# Mutations in a nanobody modeled against a DUF6968 domain-containing protein

A tyrosine on a β-strand, flanked by loops and a helix, is the most distinctive residue of this site on the DUF6968 domain-containing protein from Actinomycetes. All structures here are computed, as are the effects on binding, and none has been checked by experiment.

Target sequence: MDLGVVVAERQIEGKAPDGSRFEVVIRFGAPRPDPLSSNGDWQCPHQIVGLSDEAVSAAYGVDSVQALLLSVYAVRIKLAESGATLDWLGMPELGLTVAPMLS

Starting nanobody: EVQLLESGGGEVQPGGSLRLSCAASGFTFSYYDMSWYRQAPGKQREWVSIINIFGRTDYAESVKGRFTISRDNAKNTLYLQMSSLRAEDTAVYYCARKKEVSPRYLPYLEADYWGQGTLVTVKP

A model of the two together, with the target as the first chain:
Amino acid sequence: MDLGVVVAERQIEGKAPDGSRFEVVIRFGAPRPDPLSSNGDWQCPHQIVGLSDEAVSAAYGVDSVQALLLSVYAVRIKLAESGATLDWLGMPELGLTVAPMLS
Amino acid sequence: EVQLLESGGGEVQPGGSLRLSCAASGFTFSYYDMSWYRQAPGKQREWVSIINIFGRTDYAESVKGRFTISRDNAKNTLYLQMSSLRAEDTAVYYCARKKEVSPRYLPYLEADYWGQGTLVTVKP
Repeated sequence: MDLGVVVAERQIEGKAPDGSRFEVVIRFGAPRPDPLSSNGDWQCPHQIVGLSDEAVSAAYGVDSVQALLLSVYAVRIKLAESGATLDWLGMPELGLTVAPMLS
Repeated sequence: EVQLLESGGGEVQPGGSLRLSCAASGFTFSYYDMSWYRQAPGKQREWVSIINIFGRTDYAESVKGRFTISRDNAKNTLYLQMSSLRAEDTAVYYCARKKEVSPRYLPYLEADYWGQGTLVTVKP
């Protein structure tokens, strides 16, 4: 999968168990029509560089806004489940505050 | 690590009902779309139902109106309520975690983890 035109990027910092620091970069591609959808669905590509899975992936939505918001959510989830110690601007809060409504 | 454990299968007469459960562990359940698949003897595995992270559901045409998928995020459990069962529903039923979040079932989006399955037999 191709990331396409990058529309957003954030550098965050990881800390290895030995105390060394490393760079993690998150990137979002422009939301675009999903070429495989017969329903007019959208995809929003994203990539996390500096952790174990650097493959380009996407989130999907019924329009470009939903795909974008779910792509940010997907990256937040992947970072939270990575097991890495991560911070942004020296804070453990990474500033990716998108929450889908679940009951 | 990631584990999905189905239960609730068994033998049932035509027209009967069963409720399948899938206990999930090793990941944050509420963050993932969850699905049921089934595989009858000698056939390819086929999709049955999906419930996304918003609680929206979708069903294969062959089970629509008879099966109900649900999830309990507090118990990390996925359910499939099956009613009006038919002989063609005989299969091993699998719980699966979807790799990607989506608004509906998209057949090109794959599951990344699978349970070992629970057998449902609908007697002729």

Numbering runs sequentially along each chain, without an antibody scheme. The tyrosine is target Y60, which the nanobody's CDR3 loop surrounds. CDR1 meets target helix residues I77 and E81, while CDR2 rests against target L70, Y73, P100 and M101. Each variant is made from the parent sequence, meaning the best design so far.

## 1. V101P

Binder V101, in CDR3, touches target L70 and forms a backbone-to-backbone hydrogen bond with Y60. Proline here is predicted to boost binding, and the variant becomes the parent sequence.

P101 keeps both contacts and adds target A59 and A74. Elsewhere, binder Y31 gains a backbone hydrogen bond to target Y73, and binder E100 a salt bridge to target K78. The ring probably fits the nonpolar patch between strand and helix while restraining the loop.

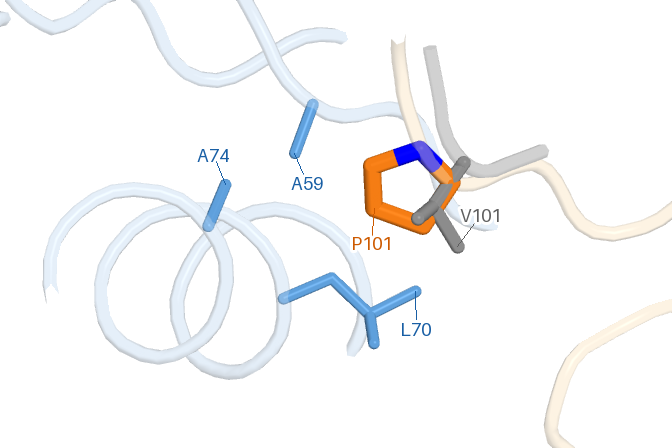
V101P beside target A59, L70 and A74, with the old side chain in gray, the new one in orange and target residues in blue. The close-ups each come from a single predicted structure, whose polar contacts are dashed; the discussion ignores those that don't recur across predictions.

## 2. Y31F, E100T and L109W

Binder Y31 lies against target I77 and E81, besides bonding to Y73. Binder E100 hydrogen-bonds to target S57, touches A58 and pairs with K78, while binder L109 leans on target Y60. With all three mutated, predicted affinity is far lower.

The variant cannot be placed reliably on the target. Losing the charge at 100 or crowding at 109 could be responsible, but no mutation is isolated.

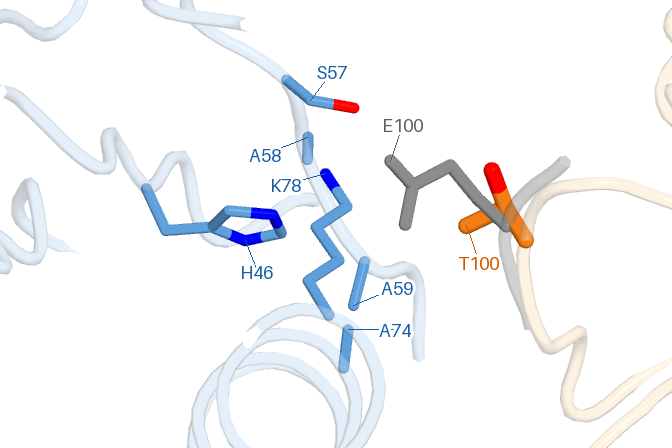
E100T with target S57, A58 and K78.

## 3. P103R

In CDR3, P103 rests against target Y60, G61 and V62. Arginine is predicted to diminish binding, so proline stays. No dependable model of the complex emerges, but a long, charged chain plausibly fits this surface less well than a compact ring.

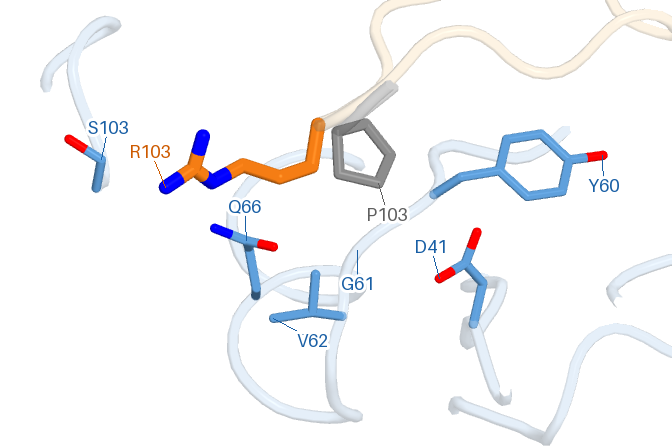
P103R near target D41, Y60, G61 and V62.

## 4. I53Y and E100W

CDR2 residue I53 touches target Y73 and M101, and binder E100 engages target S57, A58 and K78. Making both aromatic gives much lower predicted affinity.

The binding geometry is uncertain. Tryptophan cannot form the salt bridge, and either ring may be too bulky, though their effects cannot be separated.

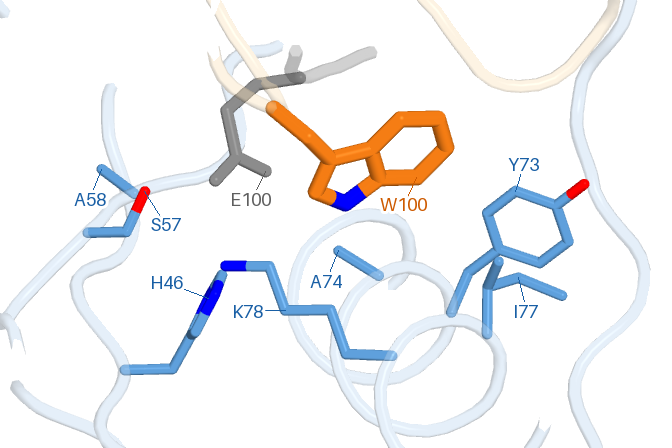
E100W among target S57, A58, I77 and K78.

## 5. K98H

Binder K98, early in CDR3, has no stable contact with the target. Histidine leaves predicted affinity essentially unchanged, and the parent sequence is retained. H98 also finds no steady partner, although neighboring K99 gains a salt bridge to target D53 without evident benefit.

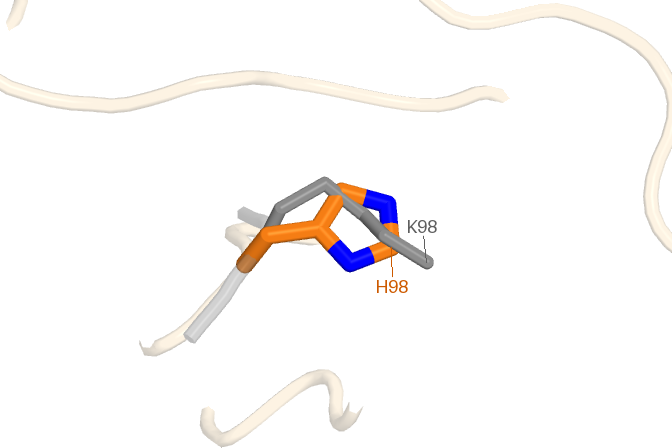
K98H, with no target residue close enough to be drawn.

## 6. F54R

F54 in CDR2 covers a nonpolar patch formed by target L70, P100 and M101. Predicted binding is about the same with arginine, which is not adopted. R54 keeps only the contact with target M101, and the contacts do not explain why losing the others is tolerated.

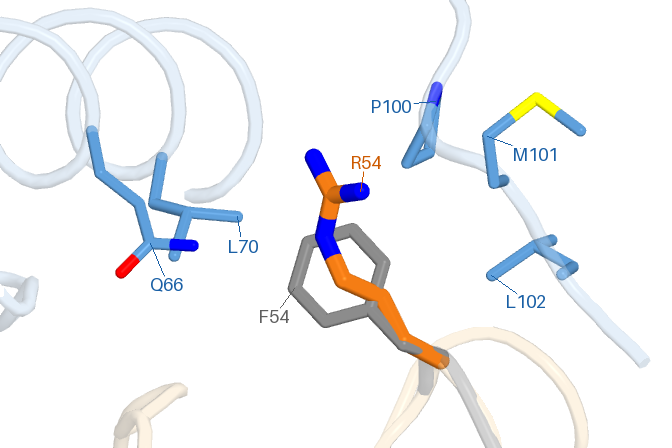
F54R facing target L70, P100 and M101.

## 7. Y108S

CDR3 residue Y108 hydrogen-bonds to target D34 and lies against D34, L36 and Y60. Serine is predicted to diminish binding sharply.

The nanobody no longer takes up a well-defined position. Serine retains a hydroxyl but probably lacks the reach to bond with target D34 and the surface to cover L36.

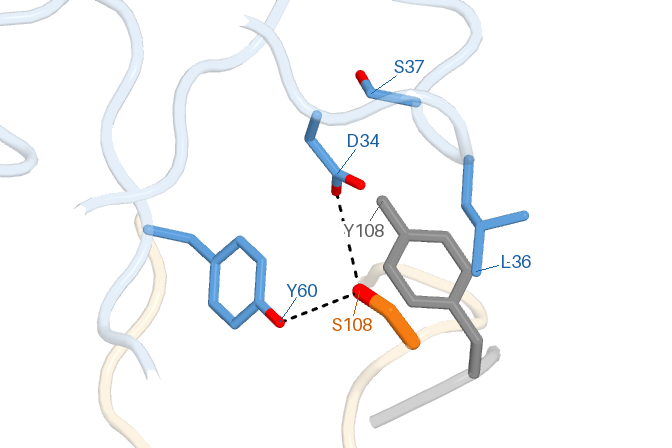
Y108S with target D34, L36 and Y60.

## 8. Y31N and E100D

Binder Y31 contacts target Y73, I77 and E81, and binder E100 contacts target S57, A58 and K78. Predicted affinity is lower with the two smaller residues, and neither is kept.

N31 hydrogen-bonds to target Y73 and touches Y73 and I77, but loses E81. D100 preserves both polar interactions but loses target A58. Reduced packing at either position may account for the decline.

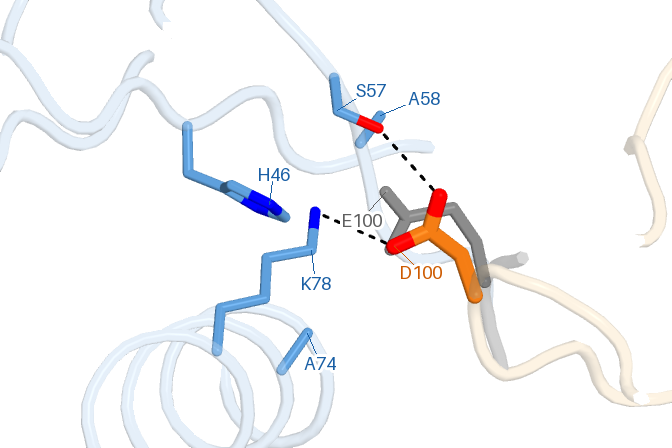
E100D beside target S57, A58 and K78.

## 9. P101I and A111P

Binder P101 sits against target A59, L70 and A74, whereas A111, late in CDR3, makes no lasting target contact. Together the mutations are predicted to boost binding, and both enter the parent sequence.

I101 keeps the backbone bond to target Y60 and trades A59 for Y73, while binder E100 now touches Y60. CDR1 loses hydrogen bonds from T28 to target E81 and from Y31 to target Y73, along with the contact between Y32 and target I77. P111 has no steady target partner. Isoleucine may fill the patch well, or P111 may stiffen the loop; neither can be credited alone.

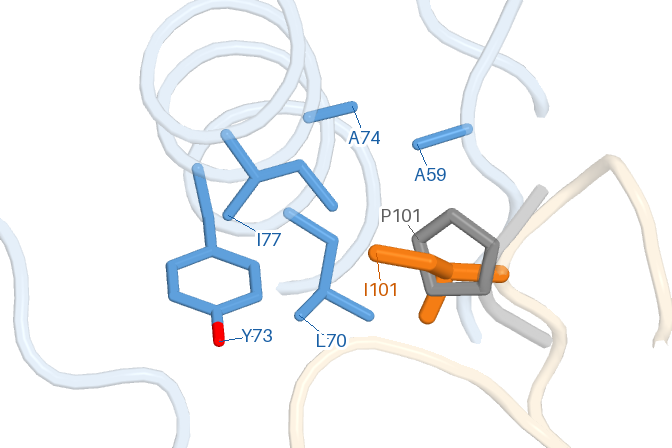
P101I with target A59, L70, Y73 and A74.

## 10. S102W

Binder S102 only grazes target Y60. With tryptophan, predicted affinity is far lower. The complex cannot be modeled with confidence, possibly because the indole finds no room where CDR3 runs close to the target strand.

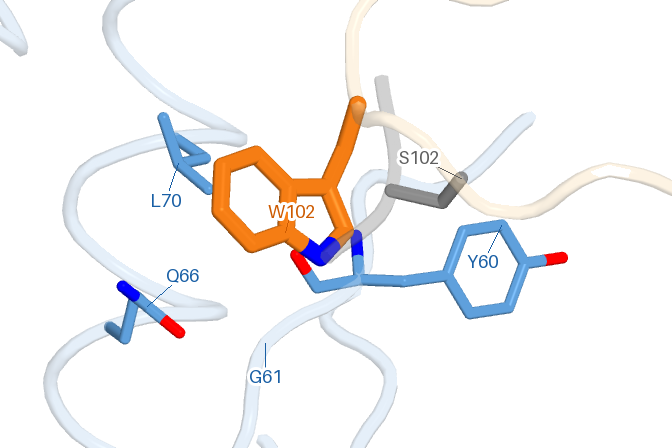
S102W near target Y60, G61, Q66 and L70.

## 11. Y31D, R104G and Y108A

Binder Y31 touches target I77 and E81. In CDR3, R104 meets target N39 and forms a salt bridge with D41, while Y108 engages target D34 and L36. The triple mutation is predicted to diminish binding greatly.

No reliable arrangement is found. Removing the Y108 ring may suffice, judging from variant 7, but the lost arginine and a new negative charge near target E81 could contribute.

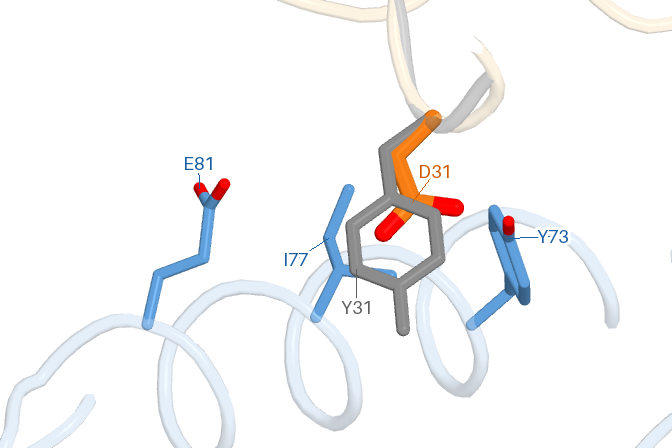
Y31D, laid onto the earlier design's pose, with target Y73, I77 and E81.

## 12. S30D

S30 in CDR1 brushes target Y73. Aspartate makes no appreciable difference to predicted affinity and is not carried forward. D30 has no persistent target contact, suggesting a peripheral position.

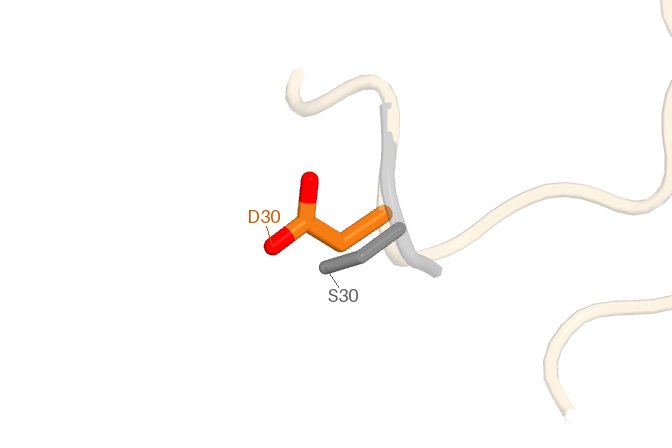
S30D, with no target residue near enough to show.

## 13. R104Y

Binder R104 lies against target N39 and pairs with D41. Tyrosine lowers predicted affinity, so arginine remains. Y104 hydrogen-bonds to target D41 but loses N39, and a neutral hydroxyl is probably a poorer partner for the carboxylate than a positive charge.

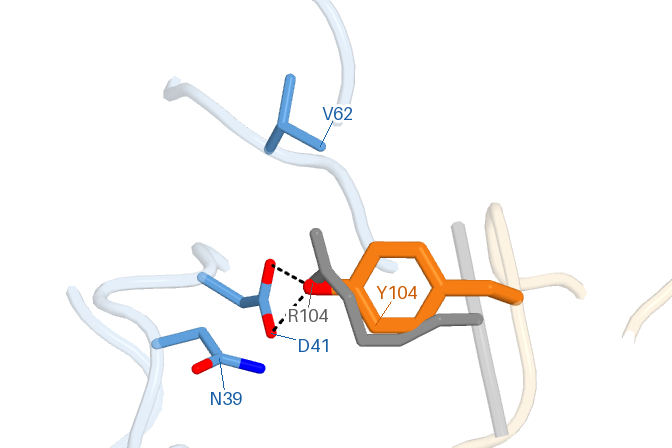
R104Y with target N39, D41 and V62.

## 14. F29V, K98H and I101P

Neither F29 in CDR1 nor K98 in CDR3 contacts the target steadily, while binder I101 touches target L70, Y73 and A74. Predicted affinity is higher for this combination, which becomes the parent sequence.

V29 and H98 likewise lack stable partners. P101 keeps the backbone bond and recovers target A59 in place of Y73. Binder Y31 regains its bond to target Y73 but leaves E81, binder Y32 returns to target I77, and binder E100 leaves target Y60. Binder K99 pairs with target D53, as in variant 5. Since K98H alone was neutral there, the gain may come from F29V, from P101 in the presence of P111, or from the combination.

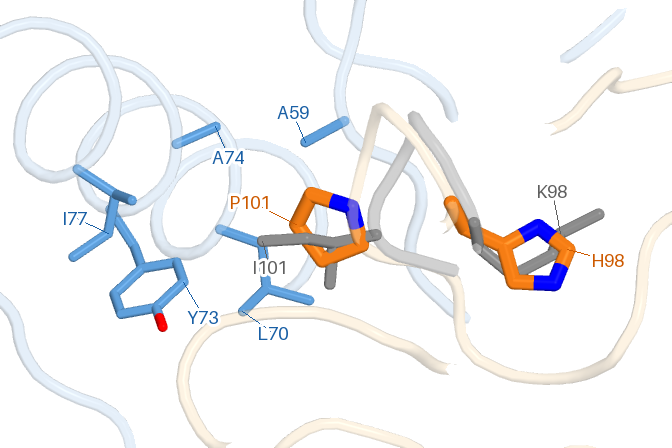
I101P and K98H, shown with target A59, L70, Y73 and A74.

## 15. Y32F

CDR1 residue Y32 touches target I77 and E81 and hydrogen-bonds to the latter. Removing its hydroxyl leaves predicted binding about level, and the parent sequence stands.

F32 retains only target I77, and binder T28 loses its backbone bond to target E81. A new salt bridge from binder R97 to that glutamate may compensate.

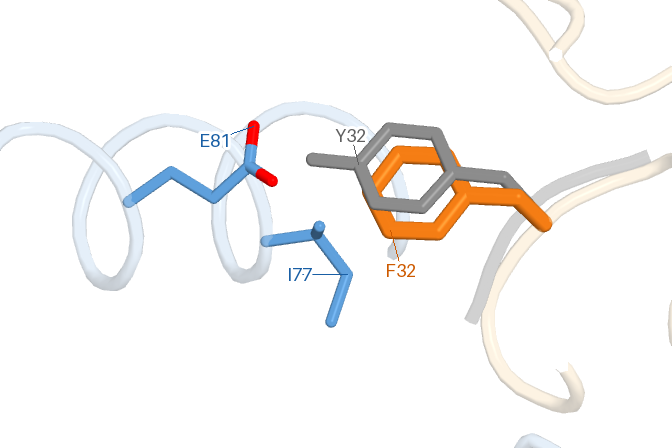
Y32F beside target I77 and E81.

## 16. S30V

Binder S30 makes only glancing contact with target Y73. Predicted affinity is similar with valine, which is not retained. V30 has no steady contact, again suggesting a peripheral position, and binder E100 adds packing against target S57.

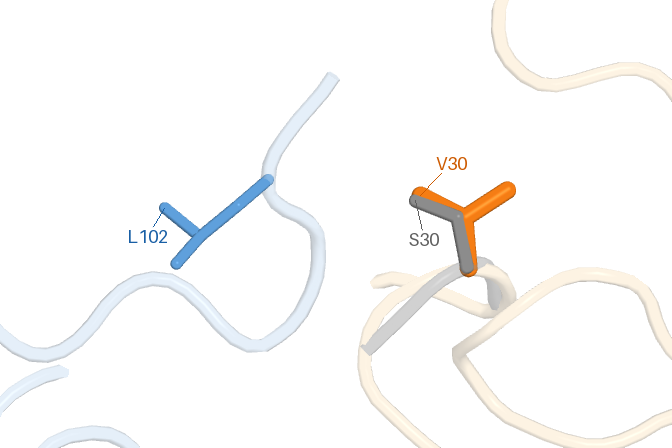
S30V with target L102.

## The final design and what the target favors

Variant 14 is the best design overall: EVQLLESGGGEVQPGGSLRLSCAASGFTVSYYDMSWYRQAPGKQREWVSIINIFGRTDYAESVKGRFTISRDNAKNTLYLQMSSLRAEDTAVYYCARHKEPSPRYLPYLEPDYWGQGTLVTVKP

It carries F29V, K98H, V101P and A111P. Its predicted affinity is far higher than that of the starting nanobody, although confidence in the modeled interface is moderate.

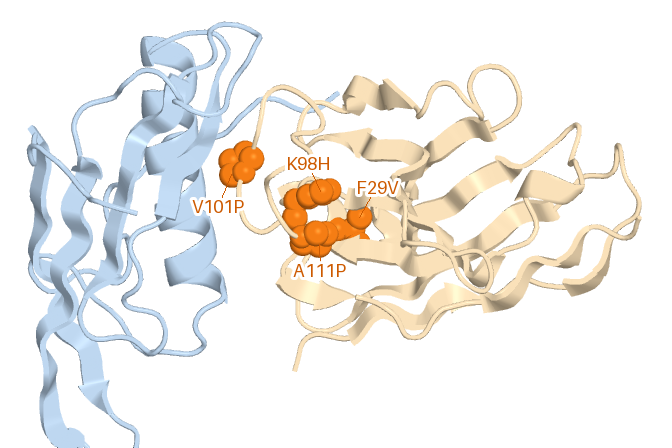
The final complex, with the target in pale blue, the binder in pale orange and side chains that differ from the start as orange spheres.

The predictions favor a CDR3 wrapped around target Y60. Binder position 101 bonds to that residue's backbone and suits a nonpolar side chain reaching target L70 and A74, with proline the best supported and isoleucine also accommodated. A small residue at binder position 102 and proline at 103 are preferred, with L106 and L109 completing the enclosure.

Around this core, the models favor binder Y108 against target D34 and L36, and a positive R104 opposite target D41. Glutamate at binder position 100 appears to suit target S57 and K78, although it is only ever replaced alongside other mutations. CDR1 and CDR2 cover the helix, with some latitude at binder positions 30, 32 and 54. The predictions argue against bulk at binder position 102, a long charged chain at 103, loss of the charge at 104 and removal of the ring at 108.